# Supplementary note: stepwise mutation of a four-helix minibinder against a Massilia DUF2314 domain-containing protein

The target is a DUF2314 domain-containing protein from the bacterium Massilia; the name marks a domain family of unknown function. The sequence used here may be one domain of it.

Target sequence: MRFPKIDVDYWTLVSGEDRHRSSPETFWIPPFEERQALQPGDAAKLIFEIESEDEFGEISRDCERMWVVVSEVRPLYFIGRVTNMPVGCNDSSFYLTEDAEVPFLPEHVIDIDRPPKEFLDALFSESPKKLWPR

The binder is a minibinder of 72 residues, and its starting version is the first working design.

Starting binder sequence: RDERERVALAILRYLREKYPDDFDELAEGFFSFAREVRAEDGEEEEDDDEDLVLALTAAQAVRAFRRLWALL

The two are predicted to dock like this:
């Protein structure tokens, strides 16, 4: 199993731990104990760095915060499903779409939530739209 | 047997518990997205928020919540 790299996948995850370390009084993250104890159905907010190309061919990289719902807990990583489309993404061939699988670590988690059971039941009644290789 | 809790009510309860200080604004946001979702599905507009909650299908409520939750 590999993690996303911006030069290969055109998106990656940003370390929330690094962001907190750089700005400890203004950038808060949950305690490590909570971030490592996620279970299926928990939600984690992650920072995605996404590369895009404008109509003039100009490349930019922007960060976006999105919720993922944990679908798998593995010994060394989590798998979550992205709950929305990235802003400005209209290309259906881009991997990072609603209900795409995302591998992540406790270091990537900047917030934690537990959505309603009825939402989780609906989400997990369907297969992921993009499968991350294991 | 039809012992059901509407998905829309479960979402509203979640918003009230998680965001008590912002609940009124978030509930209005949820209803706005819910009306958008129903319009996209070709459903008639419901004027009253209570009637809207009763008319929402589980799938519609989930789609509306996804849109609201993306802003949180």
């Amino acid at each position: 199993m590999r993690f996303p790299k911006i030069d290969v996948d055109y998106w990656t995850l940003v370390s929330g731990e690094d962001r907190h370390r750089s700005s400890p009084e203004t950038f808060w993250i949950p305690p490590f104990e909570e971030r490592q104890a996620l279970q299926p159905g928990d939600a984690a907010k992650l920072i995605f760095e996404i590369e895009s190309e404008d109509e003039f061919g100009e490349i930019s990289r922007d960060c976006e915060r999105m919720w993922v719902v944990v679908s798998e807990v593995r010994p060394l990583y989590f798998i979550g499903r992205v709950t929305n489309m990235p802003v400005g993404c209209n290309d259906s061939s881009f991997y990072l779409t609603e209900d795409a699988e995302v591998p992540f670590l406790p270091e990537h988690v900047i917030d934690i939530d537990r959505p309603p059971k009825e939402f989780l039941d609906a989400l997990f009644s369907e297969s992921p739209k993009k499968l991350w290789p294991r | 047997r039809d012992e059901r809790e509407r998905v829309a009510l479960a979402i509203l309860r979640y918003l009230r518990e998680k965001y008590p200080d912002d609940f009124d604004e978030l509930a209005e946001g949820f209803f706005s997205f819910a009306r958008e979702v129903r319009a996209e599905d070709g459903e008639e507009e419901e004027d009253d928020d209570e009637d809207l909650v009763l008319a929402l299908t589980a799938a519609q409520a989930v789609r509306a919540f996804r849109r609201l939750w993306a802003l949180l």

The site on the target combines a helix (Glu118, Phe119, Ala122, Leu123, Ser125), strand residues (Ala43, Lys45, Trp67, Asp113) and loops (Thr83, Asn84, Glu98, Arg114, Pro115, Pro116, Glu126). It is therefore greasy in places, notably at Trp67, Phe119 and the two prolines, and acidic in others, notably at Glu98, Asp113 and Glu118.

The starting binder meets this surface mainly with helix 1 and helix 4. From helix 1, Val7 and Ala10 lie against target Glu118, Tyr14 reaches Asp113 and Pro116, and Lys18 pairs its positive charge with Asp113. From helix 4, Val62 and Phe65 cover target Phe119, Arg66 reaches toward Glu98, and Trp69 spreads across the strands. At the chain end, the backbone of Leu72 hydrogen-bonds to target Lys45.

All structures and binding effects described here are computed estimates, and only experiments could confirm them. Each step below is compared with the working design of that moment, which changes only when a step improves on it.

## 1. Glutamine at position 70

The first mutation puts glutamine in place of Ala70, near the end of binder helix 4. Predicted binding is unchanged, and the working design stays as it was. Ala70 rests against target Asn84. Gln70 keeps that contact and adds a side-chain hydrogen bond to the backbone of target Arg65. The extra bond probably adds little because a polar side chain at such a site can also bond with water.

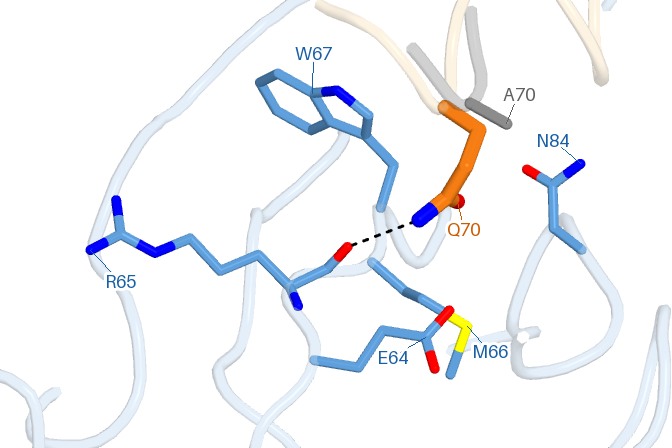
Close-up of glutamine in place of Ala70, with the old side chain in gray, the new one in orange and target residues, including Arg65 and Asn84, in blue. Here and below, any dashes link polar atoms that lie close in one sampled model; the text goes by what most predictions agree on, which may be fewer bonds.

## 2. Serine at 10, isoleucine at 14, tyrosine at 65

Three mutations arrive together: serine in place of Ala10, isoleucine in place of Tyr14, and tyrosine in place of Phe65. The combination is far less likely to bind, by the model, and is not kept. Before the change, Ala10 touches target Glu118, Tyr14 hydrogen-bonds to Asp113 and rests on Pro116, and Phe65 covers Pro116 and Phe119. The variant cannot be placed reliably on the target, so its new contacts are unknown. Isoleucine cannot make tyrosine's side-chain hydrogen bond, which may contribute, but the three effects cannot be separated.

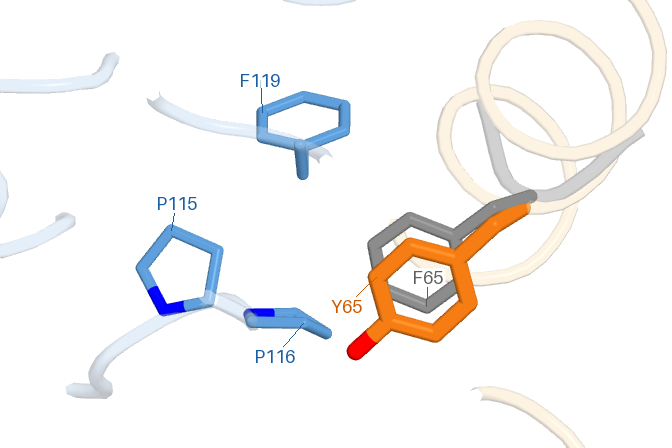
Close-up of tyrosine in place of Phe65, with target residues Pro115, Pro116 and Phe119.

## 3. Glutamine at position 69

Here glutamine takes the place of Trp69, on the target-facing side of helix 4. The variant is inferior by the score, and the working design stands. Trp69 has the widest reach of any starting residue: it touches target Ala43, Trp67, Val69, Thr83, Asp113, Pro115 and Phe119, and hydrogen-bonds to Asp113. With glutamine, the model finds no dependable placement. The likely reason is that a polar, non-aromatic side chain is a poor substitute on this largely greasy patch.

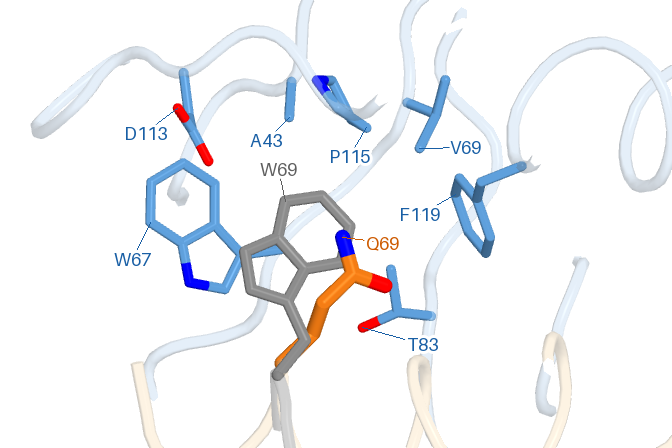
Close-up of glutamine in place of Trp69, with target residues including Trp67, Asp113 and Phe119.

## 4. Tyrosine at 5, serine at 59, arginine at 72

This step combines tyrosine in place of Glu5, serine in place of Ala59, and arginine in place of Leu72. Predicted binding is unchanged, so the mutations are not carried forward. Glu5 sits in a loop, its negative charge close to that of target Glu118; Tyr5 removes the like charge but makes no steady contact. Position 59 has no steady contact with either residue. Arg72 keeps the backbone hydrogen bond to target Lys45 and forms a salt bridge with Asp113, while Trp69 loses its own contact and hydrogen bond there. The gain and loss at Asp113 may roughly cancel.

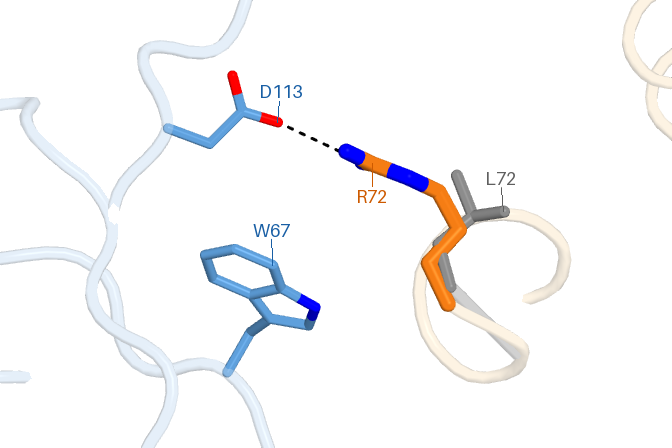
Close-up of arginine in place of Leu72, with target residues Trp67 and Asp113.

## 5. Glycine at position 66

A single mutation puts glycine in place of Arg66, in the middle of the helix 4 contact surface. It is strongly favored by the calculation, and Gly66 enters the working design. This is surprising from the contacts alone. Arg66 forms salt bridges with target Glu98 and Asp99, hydrogen-bonds to the backbone of Thr83 and touches Phe119. Gly66 has no side chain to do any of this and only grazes Thr83 and Asn84. Nearby, binder Arg63 gains contact with Glu98, but that seems too small to account for so large an improvement. The listed contacts leave the result unexplained.

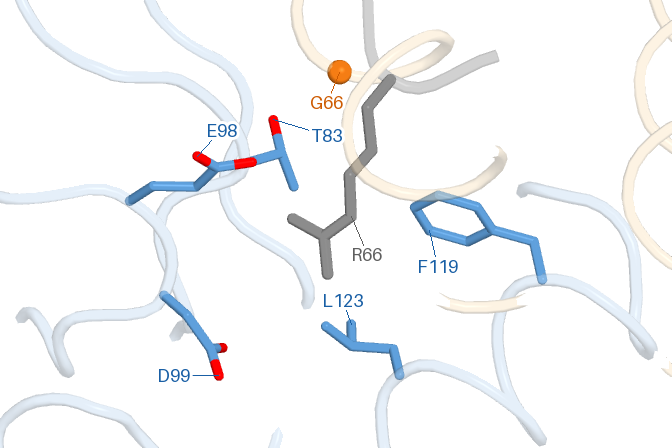
Close-up of glycine in place of Arg66, with target residues including Thr83, Glu98, Asp99 and Phe119.

## 6. Threonine at 10, tyrosine at 58, glutamate at 65

Three helix mutations come together: threonine in place of Ala10, tyrosine in place of Ala58, and glutamate in place of Phe65. Predicted binding is greatly reduced, and the working design is retained. Ala10 had been touching target Glu118, Ala58 had been only just within reach of Ala122, and Phe65 had been lying on Phe119. No reliable placement emerges for the variant. Glutamate puts a negative charge where an aromatic ring met another aromatic ring, a plausible source of trouble, though the other two mutations may share the blame.

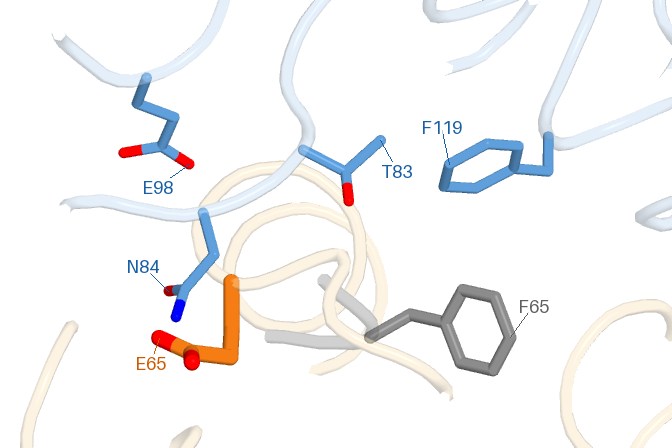
Close-up of glutamate in place of Phe65, the variant laid onto the earlier design's pose, with target residues including Glu98 and Phe119.

## 7. Tryptophan at 14, aspartate at 43, methionine at 69

The next combination is tryptophan in place of Tyr14, aspartate in place of Glu43, and methionine in place of Trp69. It is superior by the score, and all three mutations join the working design. On helix 1, Trp14 covers target Pro115 and Pro116 and its side chain hydrogen-bonds to the backbone of Arg114, replacing the tyrosine's bond to Asp113. On helix 4, Met69 touches only Trp67 and Thr83, far fewer residues than Trp69 did, but keeps a backbone hydrogen bond to Trp67. Val62 now reaches Ala122 and Leu123, and Phe65 regains Pro116. Position 43 is a loop residue without steady contact. A broad aromatic side chain probably suits the paired prolines, but the step does not show which mutation matters most.

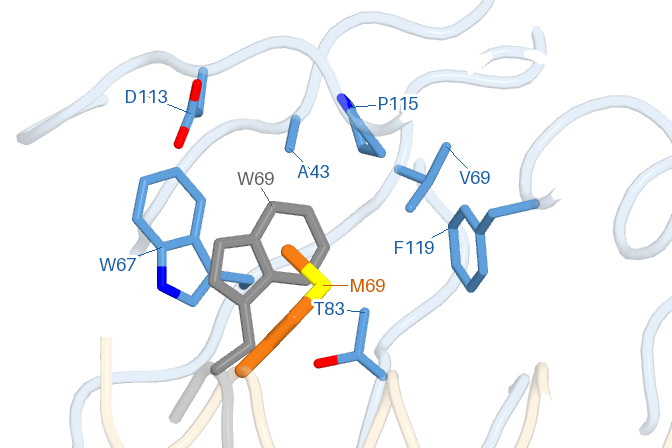
Close-up of methionine in place of Trp69, with target residues including Trp67, Thr83 and Asp113.

## 8. Tryptophan at 65, phenylalanine at 69

Two neighbors on the helix 4 face change: tryptophan in place of Phe65 and phenylalanine in place of Met69. The pair is strongly disfavored by the calculation and is dropped. Trp65 still covers target Pro115 and Phe119 and adds Thr83, but gives up Pro116. Phe69 touches Ala43, Trp67 and Asp113 and keeps the backbone bond to Trp67. Elsewhere, Val62 loses Ala122 and the backbone of Gly66 loses its hydrogen bond to Thr83. The added aromatic bulk may disturb these neighboring contacts.

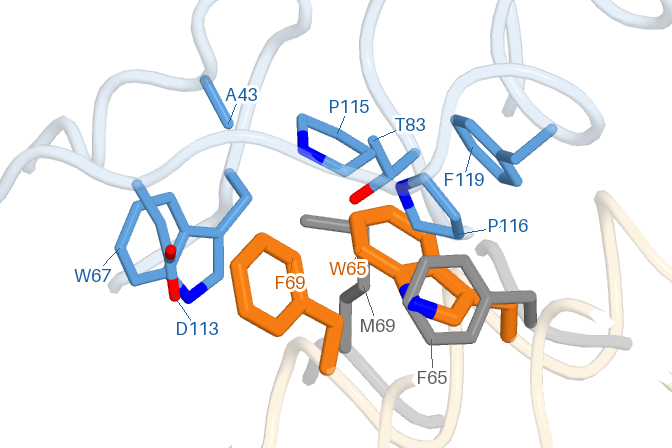
Close-up of phenylalanine in place of Met69 and tryptophan in place of Phe65, with target residues including Trp67, Pro115, Pro116 and Phe119.

## 9. Asparagine at 1, glutamine at 59

Asparagine in place of Arg1, at the start of the chain, is joined by glutamine in place of Ala59, on helix 4. The variant is more likely to bind, by the model, and both mutations are carried forward. Neither residue at position 1 makes steady contact with the target. At position 59, alanine only brushes target Glu126, whereas Gln59 rests against it and its side chain hydrogen-bonds to the backbone of Ala122. That new polar contact is the likelier source of the gain, although the two mutations were not tested apart.

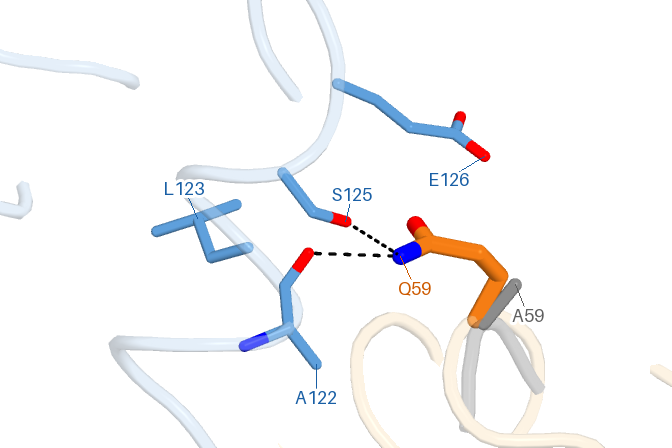
Close-up of glutamine in place of Ala59, with target residues Ala122, Leu123, Ser125 and Glu126.

## 10. Glutamate at position 2

Glutamate now stands in place of Asp2, in the loop before helix 1. Predicted binding is unchanged, and Asp2 remains in the working design. Neither residue has steady contact with the target. Both carry a negative charge and differ little in size, so a neutral result is unsurprising.

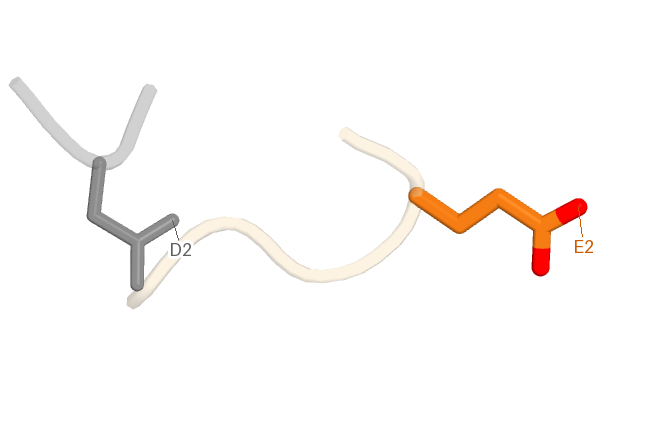
Close-up of glutamate in place of Asp2, the old binder laid onto the new pose, with no target residue close enough to be drawn.

## 11. Asparagine at 7, glutamine at 66

This step joins asparagine in place of Val7, on helix 1, to glutamine in place of Gly66, on helix 4. The double variant is far inferior by the score, and neither mutation is kept. Val7 lies against target Glu118, and the backbone of Gly66 hydrogen-bonds to Thr83. Once both are changed, the binder has no trustworthy placement. Restoring a sizeable side chain at 66 may crowd the site, but the asparagine could be equally responsible.

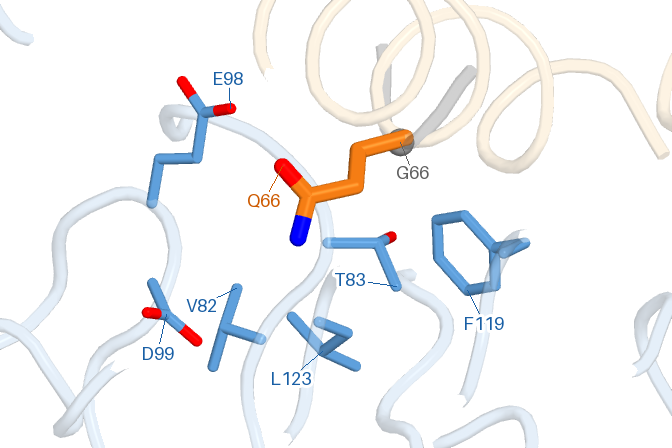
Close-up of glutamine in place of Gly66, with target residues including Thr83, Glu98 and Phe119.

## 12. Tryptophan at position 7

Position 7 is now changed alone, with tryptophan in place of Val7. Predicted binding is greatly reduced, and valine stays. Trp7 actually touches more of the target: Glu118 as before, plus Asp121 and Ala122. Meanwhile, the backbone of Leu72 loses its bond to Lys45, and the backbone of Arg67 gains one with Thr83. Tryptophan is much larger than valine, so it probably fits only at a cost to the rest of the interface.

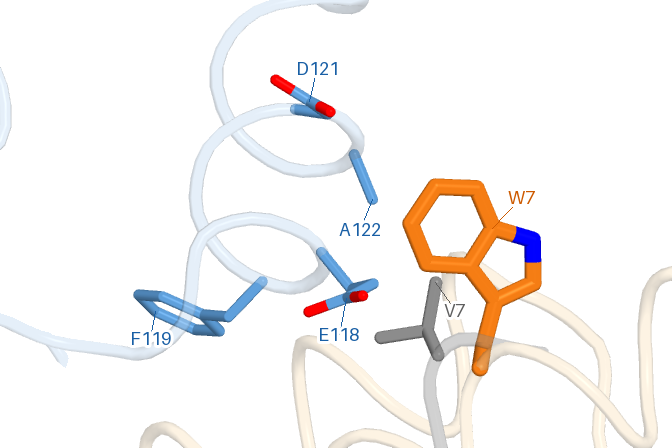
Close-up of tryptophan in place of Val7, with target residues Glu118, Phe119, Asp121 and Ala122.

## 13. Isoleucine at position 62

Isoleucine in place of Val62, on helix 4, is the smallest kind of change: one greasy side chain for another slightly larger one. It is nevertheless much less likely to bind, by the model, and is not adopted. Ile62 touches the same target residues as Val62, namely Phe119, Ala122 and Leu123. The only listed loss is the backbone hydrogen bond from Gly66 to Thr83. The extra size may be poorly tolerated, but the contacts do not fully explain so large a drop.

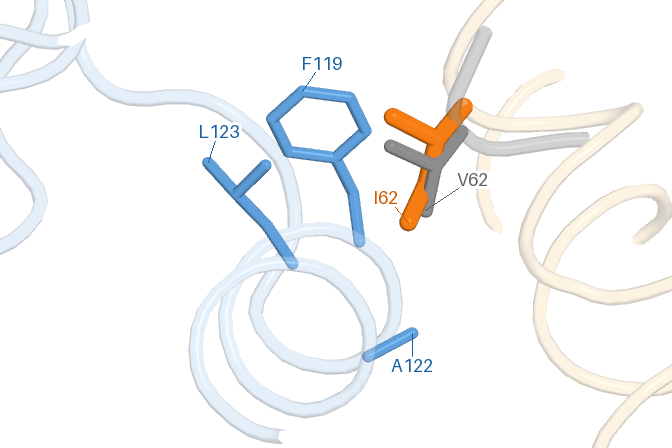
Close-up of isoleucine in place of Val62, with target residues Phe119, Ala122 and Leu123.

## 14. Serine at position 70

Position 70 returns, this time with serine in place of Ala70. The calculation sees no real difference, and alanine is retained. Both residues make only marginal contact with target Asn84. Serine is small and adds just one polar group, which finds no new partner here, in keeping with the flat result.

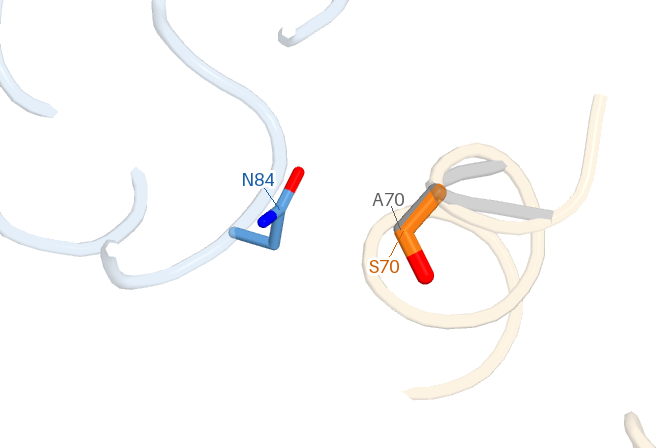
Close-up of serine in place of Ala70, with target residue Asn84.

## 15. Glutamine at 5, methionine at 11, glutamate at 63

Glutamine in place of Glu5, methionine in place of Ile11, and glutamate in place of Arg63 are introduced together. The combination is strongly disfavored by the calculation and goes no further. Gln5 removes a like charge near target Glu118, and Met11 reaches Phe119 where Ile11 only grazed Pro116. At 63, however, a salt bridge with Glu98 becomes two negative charges side by side. Arg67 also loses its salt bridge with Glu98, and the backbone of Gly66 its bond to Thr83. The reversed charge is a likely contributor, though not an isolated one.

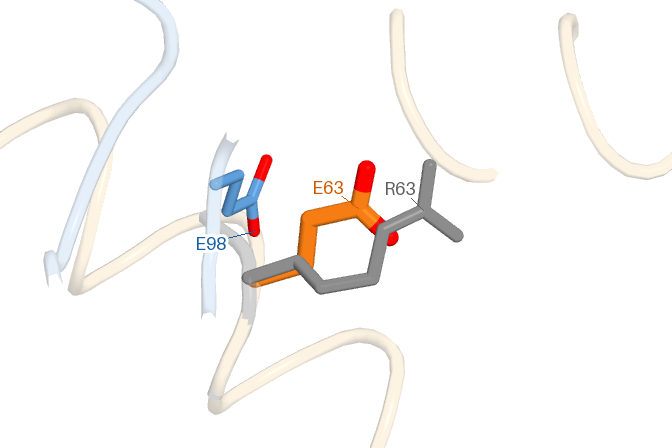
Close-up of glutamate in place of Arg63, with target residue Glu98.

## 16. Serine at 10, phenylalanine at 69, methionine at 72

The three mutations here are serine in place of Ala10, phenylalanine in place of Met69, and methionine in place of Leu72. Predicted binding falls sharply, and the working design is unchanged. Ser10 gains a hydrogen bond to target Glu118, Phe69 touches Ala43, Trp67 and Asp113, and Met72 keeps the backbone bond to Lys45. Against this, Phe65 loses Pro116, Arg67 loses its salt bridge with Glu98, and Gly66 loses its backbone bond to Thr83. These losses may outweigh the gains, but the contacts do not say which mutation causes them.

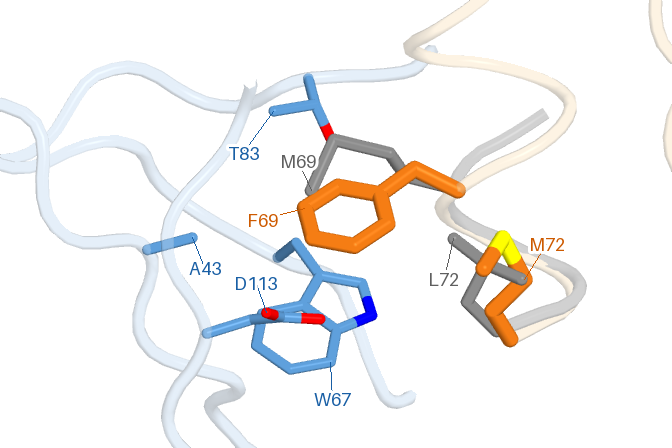
Close-up of phenylalanine in place of Met69 and methionine in place of Leu72, with target residues Ala43, Trp67, Thr83 and Asp113.

## 17. Alanine at 62, serine at 69, histidine at 72

Alanine in place of Val62, serine in place of Met69, and histidine in place of Leu72 alter helix 4 and the chain end at once. The variant is far inferior by the score and is set aside. Val62 had covered target Phe119, Ala122 and Leu123, and Met69 had touched Trp67 and Thr83. With all three changed, no dependable placement is found. Two greasy side chains have been replaced by smaller ones, which probably leaves too little contact, but the share of each mutation is unknown.

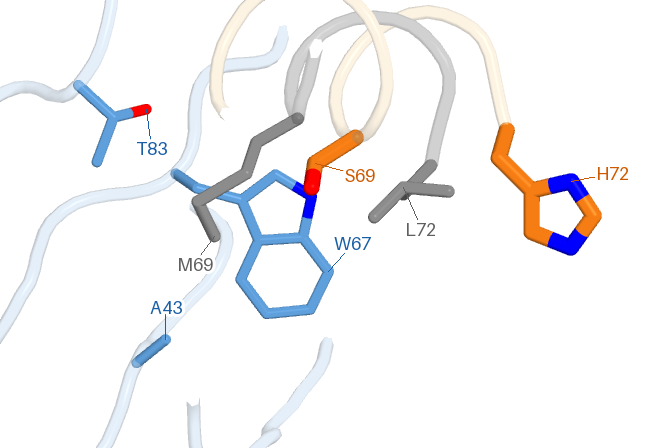
Close-up of serine in place of Met69 and histidine in place of Leu72, with target residues Ala43, Trp67 and Thr83.

## 18. Valine at position 69

Valine in place of Met69 tests this helix 4 position alone. Predicted binding is greatly reduced, and methionine stays. Val69 keeps the backbone hydrogen bond to target Trp67 and still touches that residue, but no longer reaches Thr83; Ala70 gains contact with Asn84. Valine is greasy like methionine but shorter, so lost reach is a reasonable explanation.

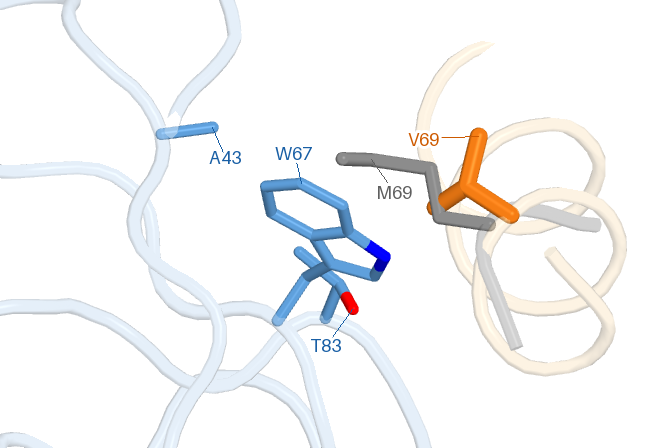
Close-up of valine in place of Met69, with target residues Ala43, Trp67 and Thr83.

## The final design

The best design overall is the one reached at step 9. It differs from the start by Asn1, Trp14, Asp43, Gln59, Gly66 and Met69, and its predicted binding is greatly improved over the starting version.

Final binder sequence: NDERERVALAILRWLREKYPDDFDELAEGFFSFAREVRAEDGDEEEDDDEDLVLALTAQQAVRAFGRLMALL

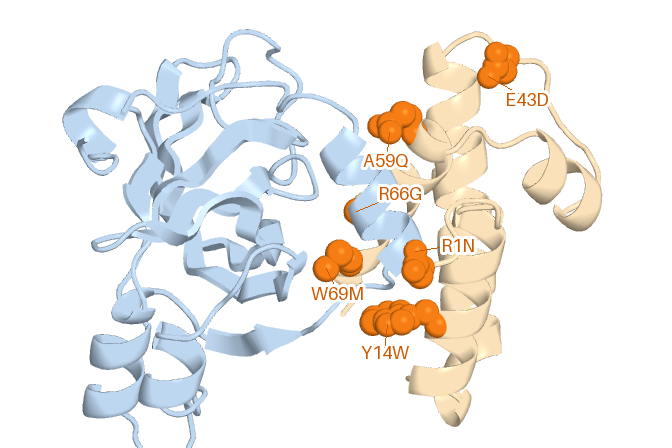
The whole final complex, with the target in pale blue, the binder in pale orange, and the side chains that differ from the start as orange spheres.

## What this target wants from a binder

The predictions favor a helix 4 that fits the target closely. At 62, valine covers target Phe119, Ala122 and Leu123, and even isoleucine alone is strongly disfavored. At 69, methionine over Trp67 and Thr83 is preferred to valine, which fails alone; phenylalanine and serine appear only in losing combinations. At 66, glycine clearly outperforms arginine, so a salt bridge in the model does not guarantee better predicted binding. Phenylalanine at 65 suits Pro116 and Phe119, and every combination replacing it loses, though none isolates it.

On helix 1, a modest greasy residue is favored at 7, where tryptophan alone is costly. Alanine at 10 is retained, but its alternatives were tried only in company. An aromatic residue at 14 suits the prolines, with tryptophan part of a winning combination.

Polar and charged residues seem most useful at the edges. Glutamine at 59 probably helps by meeting Ala122 and Glu126. Basic residues at 18, 63 and 67 match the acidic Asp113 and Glu98, and a negative charge at 63 is best avoided, with the caution that it was tested only alongside other mutations. Position 70 tolerates small or polar changes without benefit, and at 72 the backbone bond to Lys45 matters more plainly in the contacts than the identity of the side chain.

The broad lesson is to judge fit as well as contact count: several mutations here touch as much of the target as before, or more, and are still predicted to bind far less well.